The binder covered a mostly helical face of acyl carrier protein from Bacillota, where a strip of hydrophobic side chains ran between acidic residues and into an adjoining loop.

Target sequence: MTFEKVAQILADYKGIDVAEVKPESTFTELGLDSLDTVELIMSIEDTFGVSIEMDENLKCVNDIVALIDAGK

Starting 94-residue minibinder: SPELERVRRYRRLLAELKEAAARADADRMEELLRPFGGEHAELMRALYQALPAMKEYVETDDEREKATDMRFVRLVFTAADWLLNEMEAEARAQ

Modelled complex:
């Protein structure tokens, strides 16, 4: 269920259909810049009750899902 | 190269912003950012948002708002570190 929740948060943030969000979708492909990504991370942290750190390896939706699951 | 000099300027700025933020010195952060007011780089767009968050941190008595503001500031600095590493790598490849 983690992916589905993340995908819905992203879709709501960008105003797009959740079906357009794939696990391999990169933040760049979804049109997110670094500030957008910071705000998204904070929204996800609030939703899941976890802490997420940005790093060079955070490039796609699956990367966030993995961090959420590791932080539980 | 002009690209590497830009990266060096931004690294100096980020280091000073981090020191000012550790002291909750929003006035210093504003002073540090003022010379960069015309720059449109993705990094600068993010760094400029750290200032209003720090101002709110200083002004609010709500501990949850303080925590949110400081979390935002710290995440912006983390993103800035990553962007600078990419910018430097790209500049060195030229």
């Amino acid at each position: 269920m983690t992916f589905e929740k993340v995908a819905q948060i992203l879709a709501d943030y960008k105003g797009i259909d959740v079906a357009e969000v794939k696990p391999e979708s990169t933040f760049t492909e979804l049109g997110l810049d670094s500030l957008d990504t910071v705000e998204l991370i904070m929204s996800i942290e609030d939703t899941f009750g976890v802490s997420i750190e940005m790093d060079e390896n955070l490039k796609c939706v699956n990367d966030i899902v993995a961090l959420i699951d590791a932080g539980k | 190269s002009p690209e590497l000099e830009r990266v060096r300027r931004y690294r100096r700025l980020l280091a000073e912003l981090k020191e000012a933020a550790a002291r909750a010195d929003a006035d210093r952060m504003e002073e540090l950012l003022r010379p960069f007011g015309g720059e449109h780089a993705e990094l600068m767009r993010a760094l400029y948002q750290a200032l209003p968050a720090m101002k709110e941190y200083v002004e609010t008595d709500d501990e949850r708002e303080k925590a949110t503001d400081m979390r935002f500031v710290r995440l912006v600095f983390t993103a800035a570190d990553w962007l600078l590493n990419e910018m430097e790598a790209e500049a060195r490849a030229q």

All structures and binding outcomes here were in silico predictions, not measurements. Each step mutated the incumbent, the best binder so far.

## Step 1: positions 42 and 71

Glutamate 42 went to methionine and arginine 71 to glutamate. Glu42, on binder helix 3, had hydrogen-bonded to target Ser34, while Arg71, on helix 4, had formed a salt bridge with target Glu45. The variant ranked far lower, with no reliable pose. Methionine could not replace those hydrogen bonds, and the charge reversal probably added repulsion.

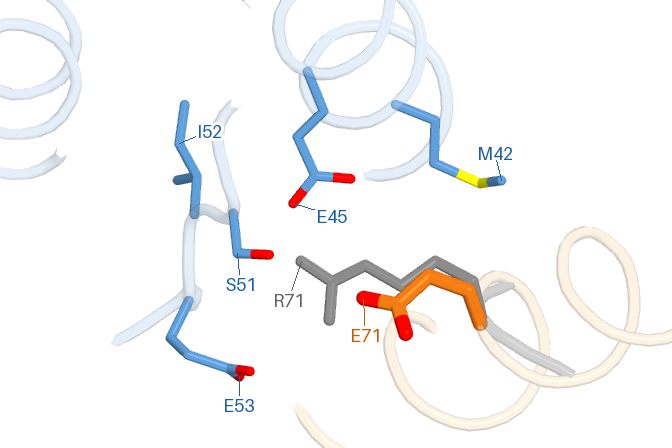
Arginine 71 to glutamate, overlaid on the earlier pose near target Met42, Glu45 and Ile52, with the old side chain gray, the new orange and the target blue. These views use one predicted model apiece and draw its polar contacts as dashes; the text counts only contacts that most of the models share.

## Step 2: positions 72 and 83

Phenylalanine 72 to methionine came with leucine 83 to methionine. The ring had rested on target Leu35, Val38 and Met42; the leucine had grazed target Ser34. Binding was predicted to be severely impaired, and the placement became uncertain. A flexible chain may have covered the hydrophobic strip less well than a ring.

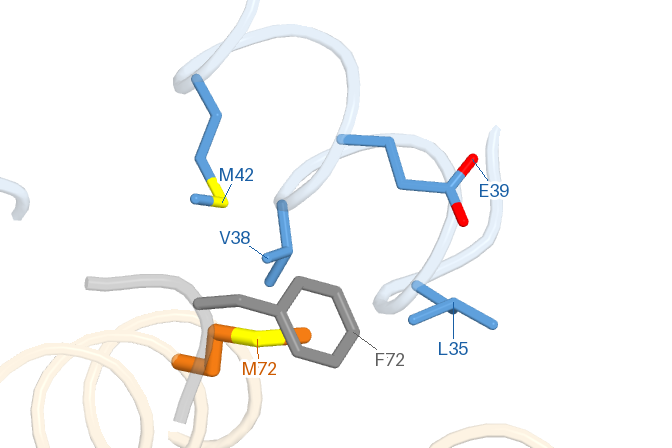
Phenylalanine 72 to methionine beside target Leu35, Val38 and Met42.

## Step 3: positions 46 and 76

Alanine 46, without a lasting contact, became leucine, and valine 76, which brushed target Val38, became isoleucine. The pair outperformed the starting design in silico and was kept. Leu46 reached target Ser34 and Leu35, plausibly filling empty space, while Ile76 remained peripheral.

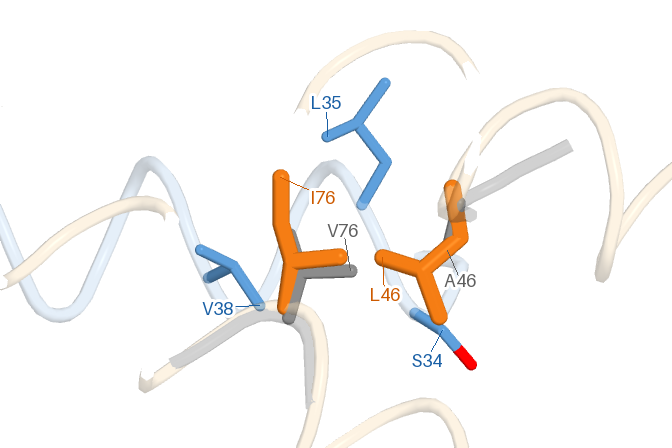
Alanine 46 to leucine and valine 76 to isoleucine near target Ser34, Leu35 and Val38.

## Step 4: positions 46 and 64

Leucine 46 to alanine shortened the side chain lying on target Ser34 and Leu35, and arginine 64 to isoleucine replaced one skimming target Asp46. The modelled interface deteriorated sharply, leaving no dependable pose. Since the starting design had docked with Ala46, losing a positive charge near the acidic surface may also have mattered.

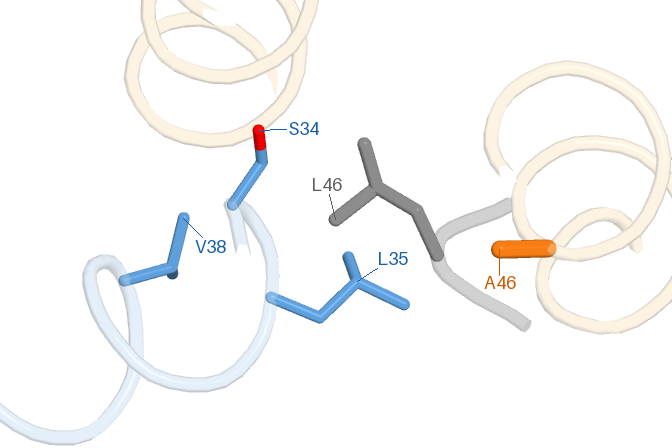
Leucine 46 to alanine by target Ser34 and Leu35.

## Step 5: positions 45 and 46

Arginine 45, salt-bridged to target Asp33, and leucine 46, against target Ser34 and Leu35, both became tyrosine. This ranked far lower and could not be placed with confidence. The charge pair was forfeited, and two adjacent rings may have crowded the site.

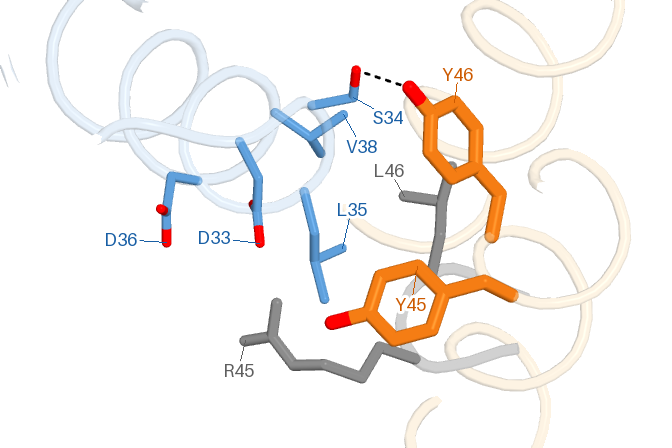
Arginine 45 and leucine 46 to tyrosine near target Asp33, Ser34 and Leu35.

## Step 6: positions 53 and 82

Alanine 53 went to glycine and tryptophan 82 to arginine. Only the tryptophan had made steady contact, along target Met54, Asp55 and Glu56. The ranking was essentially unchanged, so the incumbent stayed. Arg82 hydrogen-bonded to the backbone of target Asp55 and Leu58, and binder Ala79 met target Met54, perhaps compensating for the missing ring.

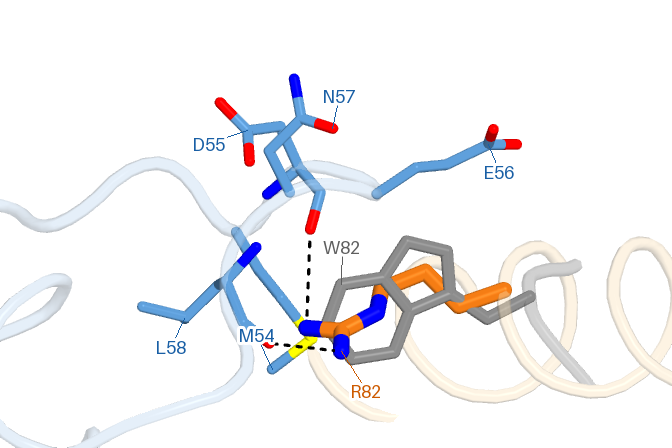
Tryptophan 82 to arginine along target Met54 to Leu58.

## Step 7: positions 42 and 76

Glutamate 42, hydrogen-bonded to target Ser34, became aspartate, and isoleucine 76, at the edge of target Val38, became phenylalanine. The variant underperformed heavily in silico, without a trustworthy pose. Aspartate kept the charge but may have lacked the reach, or the new ring may not have fitted.

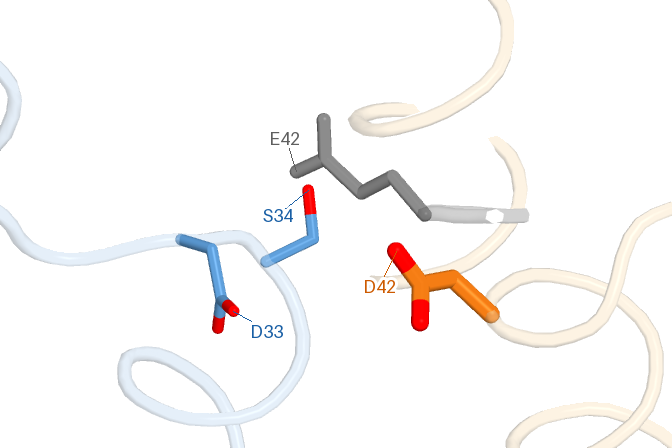
Glutamate 42 to aspartate by target Asp33 and Ser34.

## Step 8: positions 46 and 78

Leucine 46 to arginine accompanied threonine 78 to aspartate. The old residues had lain against target Ser34 and Leu35, and target Met54, respectively. The change was predicted to destabilize the complex greatly, and no clear pose emerged. Both mutations put charges by hydrophobic side chains, where shedding water would probably be costly.

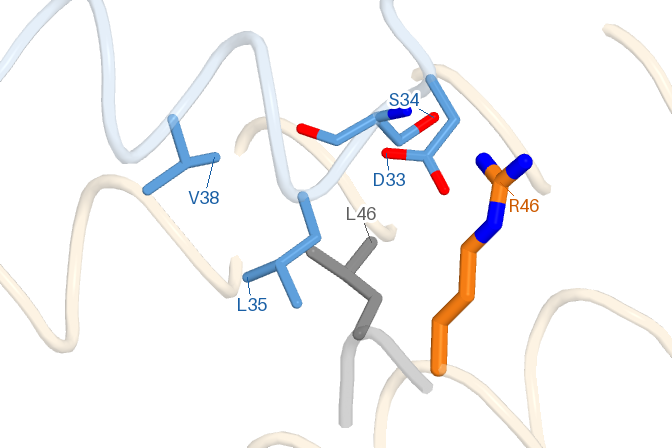
Leucine 46 to arginine, overlaid on the earlier pose near target Ser34 and Leu35.

## Step 9: positions 42 and 46

Glutamate 42 became lysine and leucine 46 became valine; both had contacted target Ser34. The result ranked far lower, its docking unresolved. Lysine might have suited nearby target Asp33, but it could not accept the serine's hydrogen bonds, and valine offered less reach.

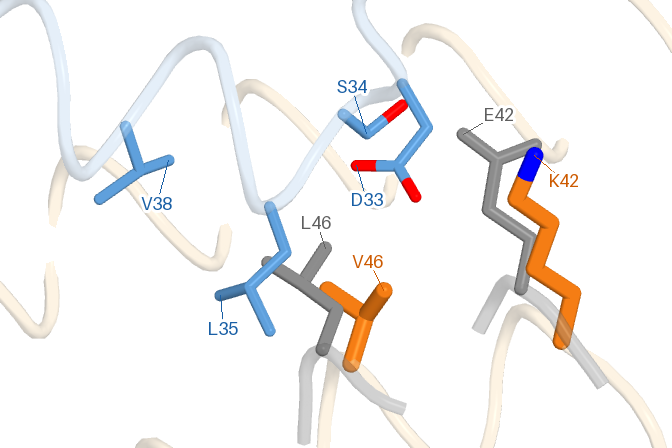
Glutamate 42 to lysine and leucine 46 to valine near target Asp33, Ser34 and Leu35.

## Step 10: positions 68 and 72

Threonine 68, barely reaching target Met42, went to arginine, and phenylalanine 72, on target Val38, Glu39 and Met42, went to tyrosine. The modelled interface improved, and both mutations were carried forward. Arg68 lay across target Met42 and formed a salt bridge with target Asp46. Tyr72 kept the ring's packing and added a hydrogen bond to target Glu39. Each apparently served both the hydrophobic strip and its acidic border, although binder Asn85 lost its hydrogen bond to target Glu56.

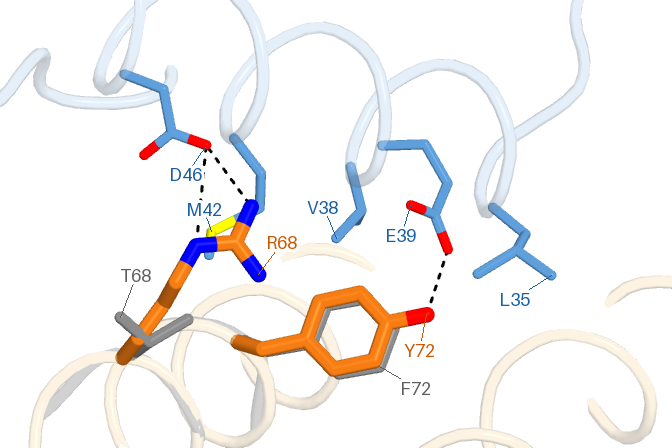
Threonine 68 to arginine and phenylalanine 72 to tyrosine near target Glu39, Met42 and Asp46.

## Step 11: positions 42 and 75

Glutamate 42, the partner of target Ser34, became threonine. Leucine 75, nestled among target Val38, Ile41, Met42 and Met54, became methionine. The variant underperformed in silico. Met75 kept the same neighbors, but Thr42 only grazed target Asp33, making the lost serine hydrogen bonds the likelier cause.

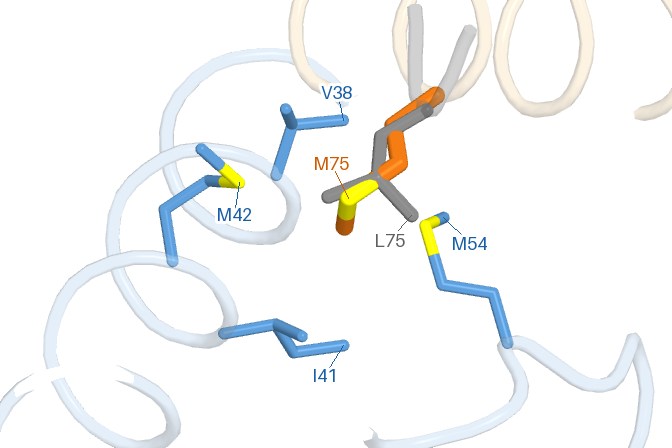
Leucine 75 to methionine among target Val38, Ile41, Met42 and Met54.

## Step 12: positions 46 and 68

Leucine 46, on target Ser34 and Leu35, went to valine, and arginine 68, paired with target Asp46, went to leucine. These mutations were predicted to impair binding. Val46 hardly reached its neighbors, and Leu68 still covered target Met42 but had no salt bridge. Either loss could have contributed.

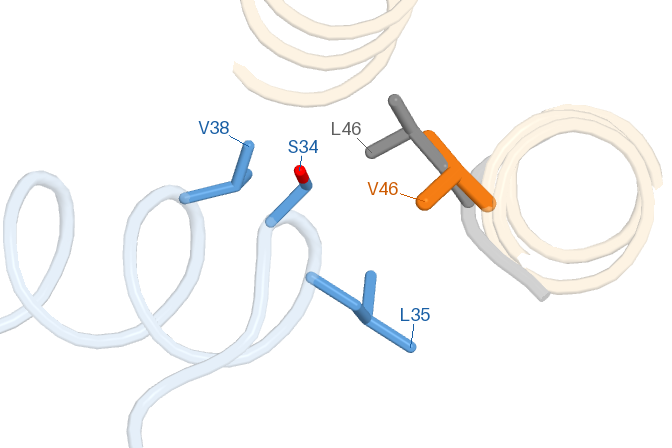
Leucine 46 to valine near target Ser34 and Leu35.

## Step 13: positions 71 and 83

Arginine 71 became glutamine and leucine 83 became glutamate. The arginine had engaged target Met42, Glu45 and the Ile52 backbone; the leucine had brushed target Ser34. This ranked lower. Gln71 kept the backbone bond but had only a neutral hydrogen bond to target Glu45. Glu83 bonded to target Ser34 while binder Glu42 lost a bond there, suggesting competition.

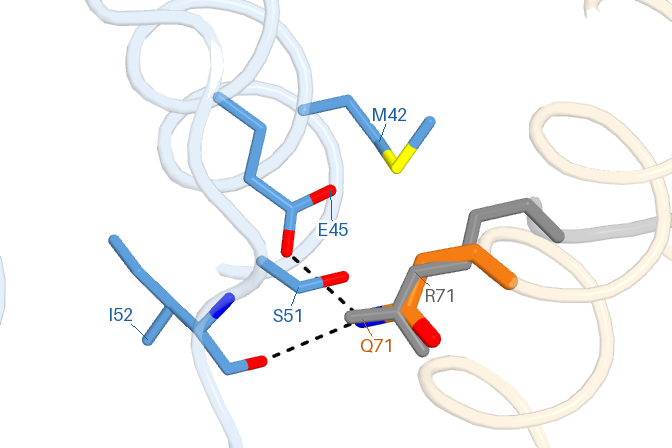
Arginine 71 to glutamine beside target Met42, Glu45 and Ile52.

## Step 14: positions 46 and 79

Leucine 46, against target Ser34 and Leu35, went to phenylalanine, and alanine 79, just touching target Val38 and Met54, went to proline. The modelled interface deteriorated badly. Phe46 kept the leucine's partners and Pro79 met target Met54, but binder Glu42 lost its bond to the target Ser34 backbone. The ring may have displaced it, and proline probably strained helix 4.

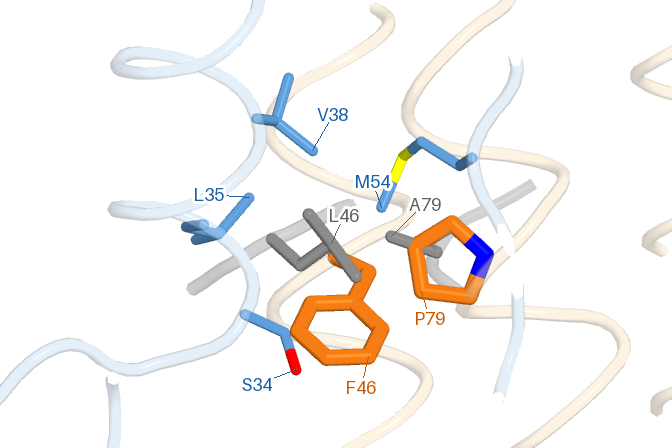
Leucine 46 to phenylalanine and alanine 79 to proline near target Ser34, Leu35 and Met54.

## Step 15: positions 45 and 46

Arginine 45, by now bridging target Asp33 and Asp36, became leucine, and leucine 46, on target Ser34 and Leu35, became isoleucine. The complex was predicted to be destabilized. Ile46 retained both contacts while Leu45 made no steady ones, pointing toward the missing salt bridges.

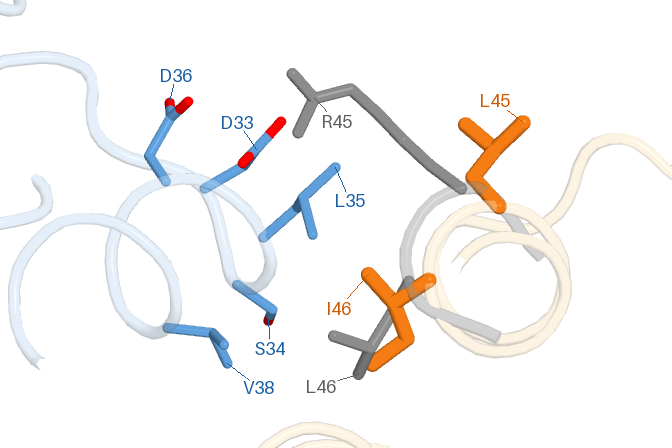
Arginine 45 to leucine and leucine 46 to isoleucine by target Asp33, Leu35 and Asp36.

## Step 16: positions 46 and 71

Leucine 46 to phenylalanine, at target Ser34 and Leu35, was combined with arginine 71 to valine, at target Met42, Glu45 and Ile52. The variant ranked far lower and lacked a credible pose. Valine could supply neither the salt bridge nor the backbone bond, possibly compounding a poor fit at 46.

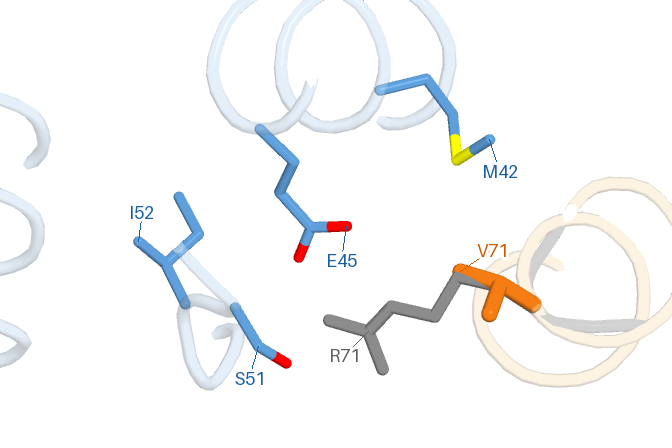
Arginine 71 to valine, overlaid on the earlier pose near target Met42, Glu45 and Ile52.

## Step 17: positions 46 and 72

Leucine 46, covering target Ser34 and Leu35, became histidine, and tyrosine 72, spanning target Val38, Glu39 and Met42, became lysine. The pair underperformed by a wide margin in silico. His46 hydrogen-bonded to target Ser34 and Leu35, and Lys72 formed a salt bridge with target Glu39 but left Val38. Polar gains apparently could not replace hydrophobic cover.

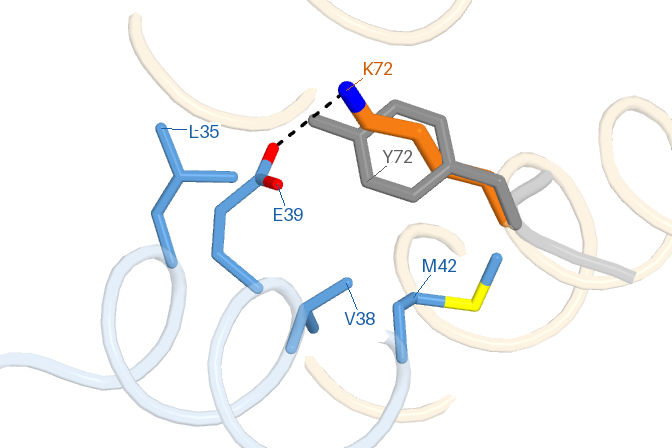
Tyrosine 72 to lysine near target Val38, Glu39 and Met42.

## Step 18: positions 46 and 85

Leucine 46, on target Ser34 and Leu35, went to tyrosine, and asparagine 85, no longer in steady contact, went to threonine. Predicted binding was greatly impaired. Thr85 stayed clear of the target. Tyr46 kept the packing, but binder Glu42 lost both hydrogen bonds to target Ser34, which suggested crowding.

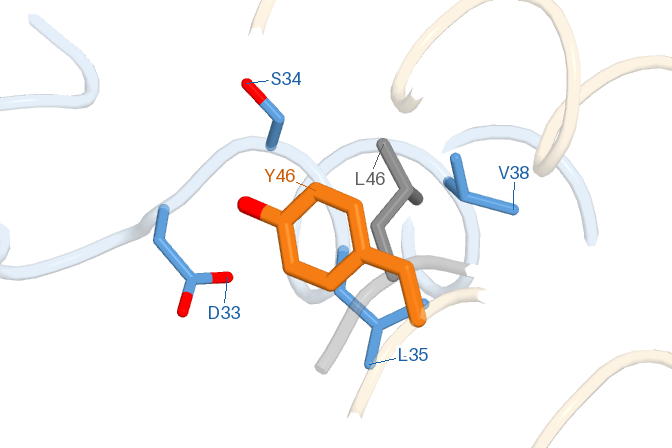
Leucine 46 to tyrosine near target Asp33, Ser34 and Leu35.

## Step 19: positions 37 and 82

Glycine 37, in a binder loop without steady target contact, became glutamate, and tryptophan 82, along target Met54, Asp55 and Glu56, became leucine. The variant far outperformed the incumbent in silico and replaced it. Leu82 kept the same partners, Glu37 had none, and binder Glu86 gained a salt bridge with target Lys59. The smaller side chain may have let helix 4 settle closer, but the contacts did not fully explain so large a gain.

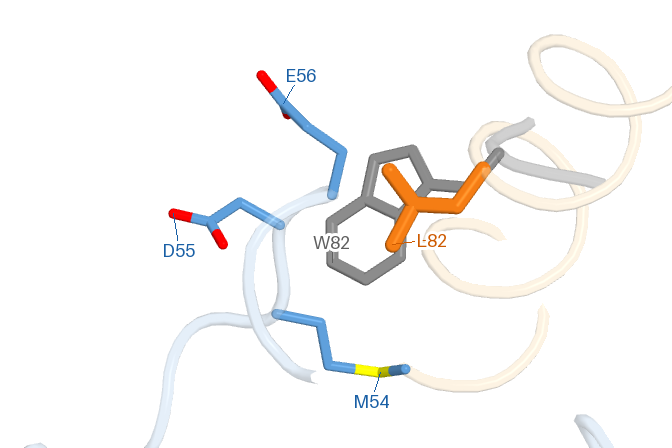
Tryptophan 82 to leucine beside target Met54, Asp55 and Glu56.

## The resulting design

The best design came from step 19 and ranked far higher than the start, with a confidently predicted interface. It carried the new binder residues Glu37, Leu46, Arg68, Tyr72, Ile76 and Leu82.

Final sequence: SPELERVRRYRRLLAELKEAAARADADRMEELLRPFEGEHAELMRLLYQALPAMKEYVETDDEREKARDMRYVRLIFTAADLLLNEMEAEARAQ

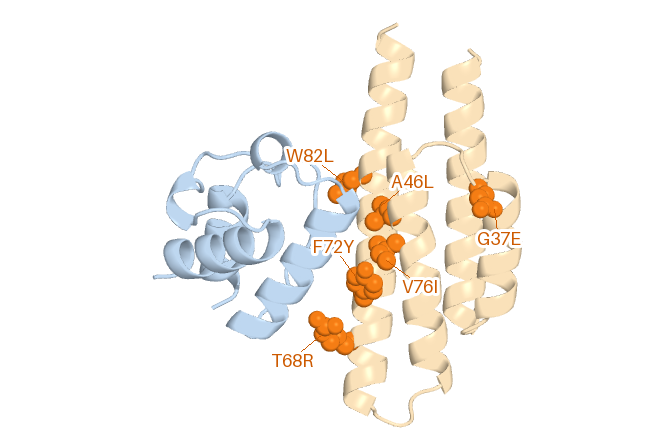
The final complex, with the target pale blue, the binder pale orange and side chains that differ from the start as orange spheres.

## What the target wanted

Because mutations came in pairs, individual preferences remained inferences. The predictions favored hydrophobic cover over target Leu35, Val38, Ile41, Met42 and Met54, supplied by binder Leu46, Tyr72, Leu75, Ala79 and Leu82. Around that core they favored arginines at binder positions 45, 68 and 71, facing target Asp33 and Asp36, Asp46, and Glu45 and Glu53, respectively. Binder Glu42 suited target Ser34 despite the like charge on neighboring Asp33, and binder Glu86 complemented target Lys59.

The predictions disfavored variants that replaced Glu42, removed those arginines, gave up the ring at 72, put aspartate at 78 or introduced proline into helix 4. At position 46 they favored leucine: every variant that swapped it for a smaller, beta-branched, aromatic or charged residue ranked lower.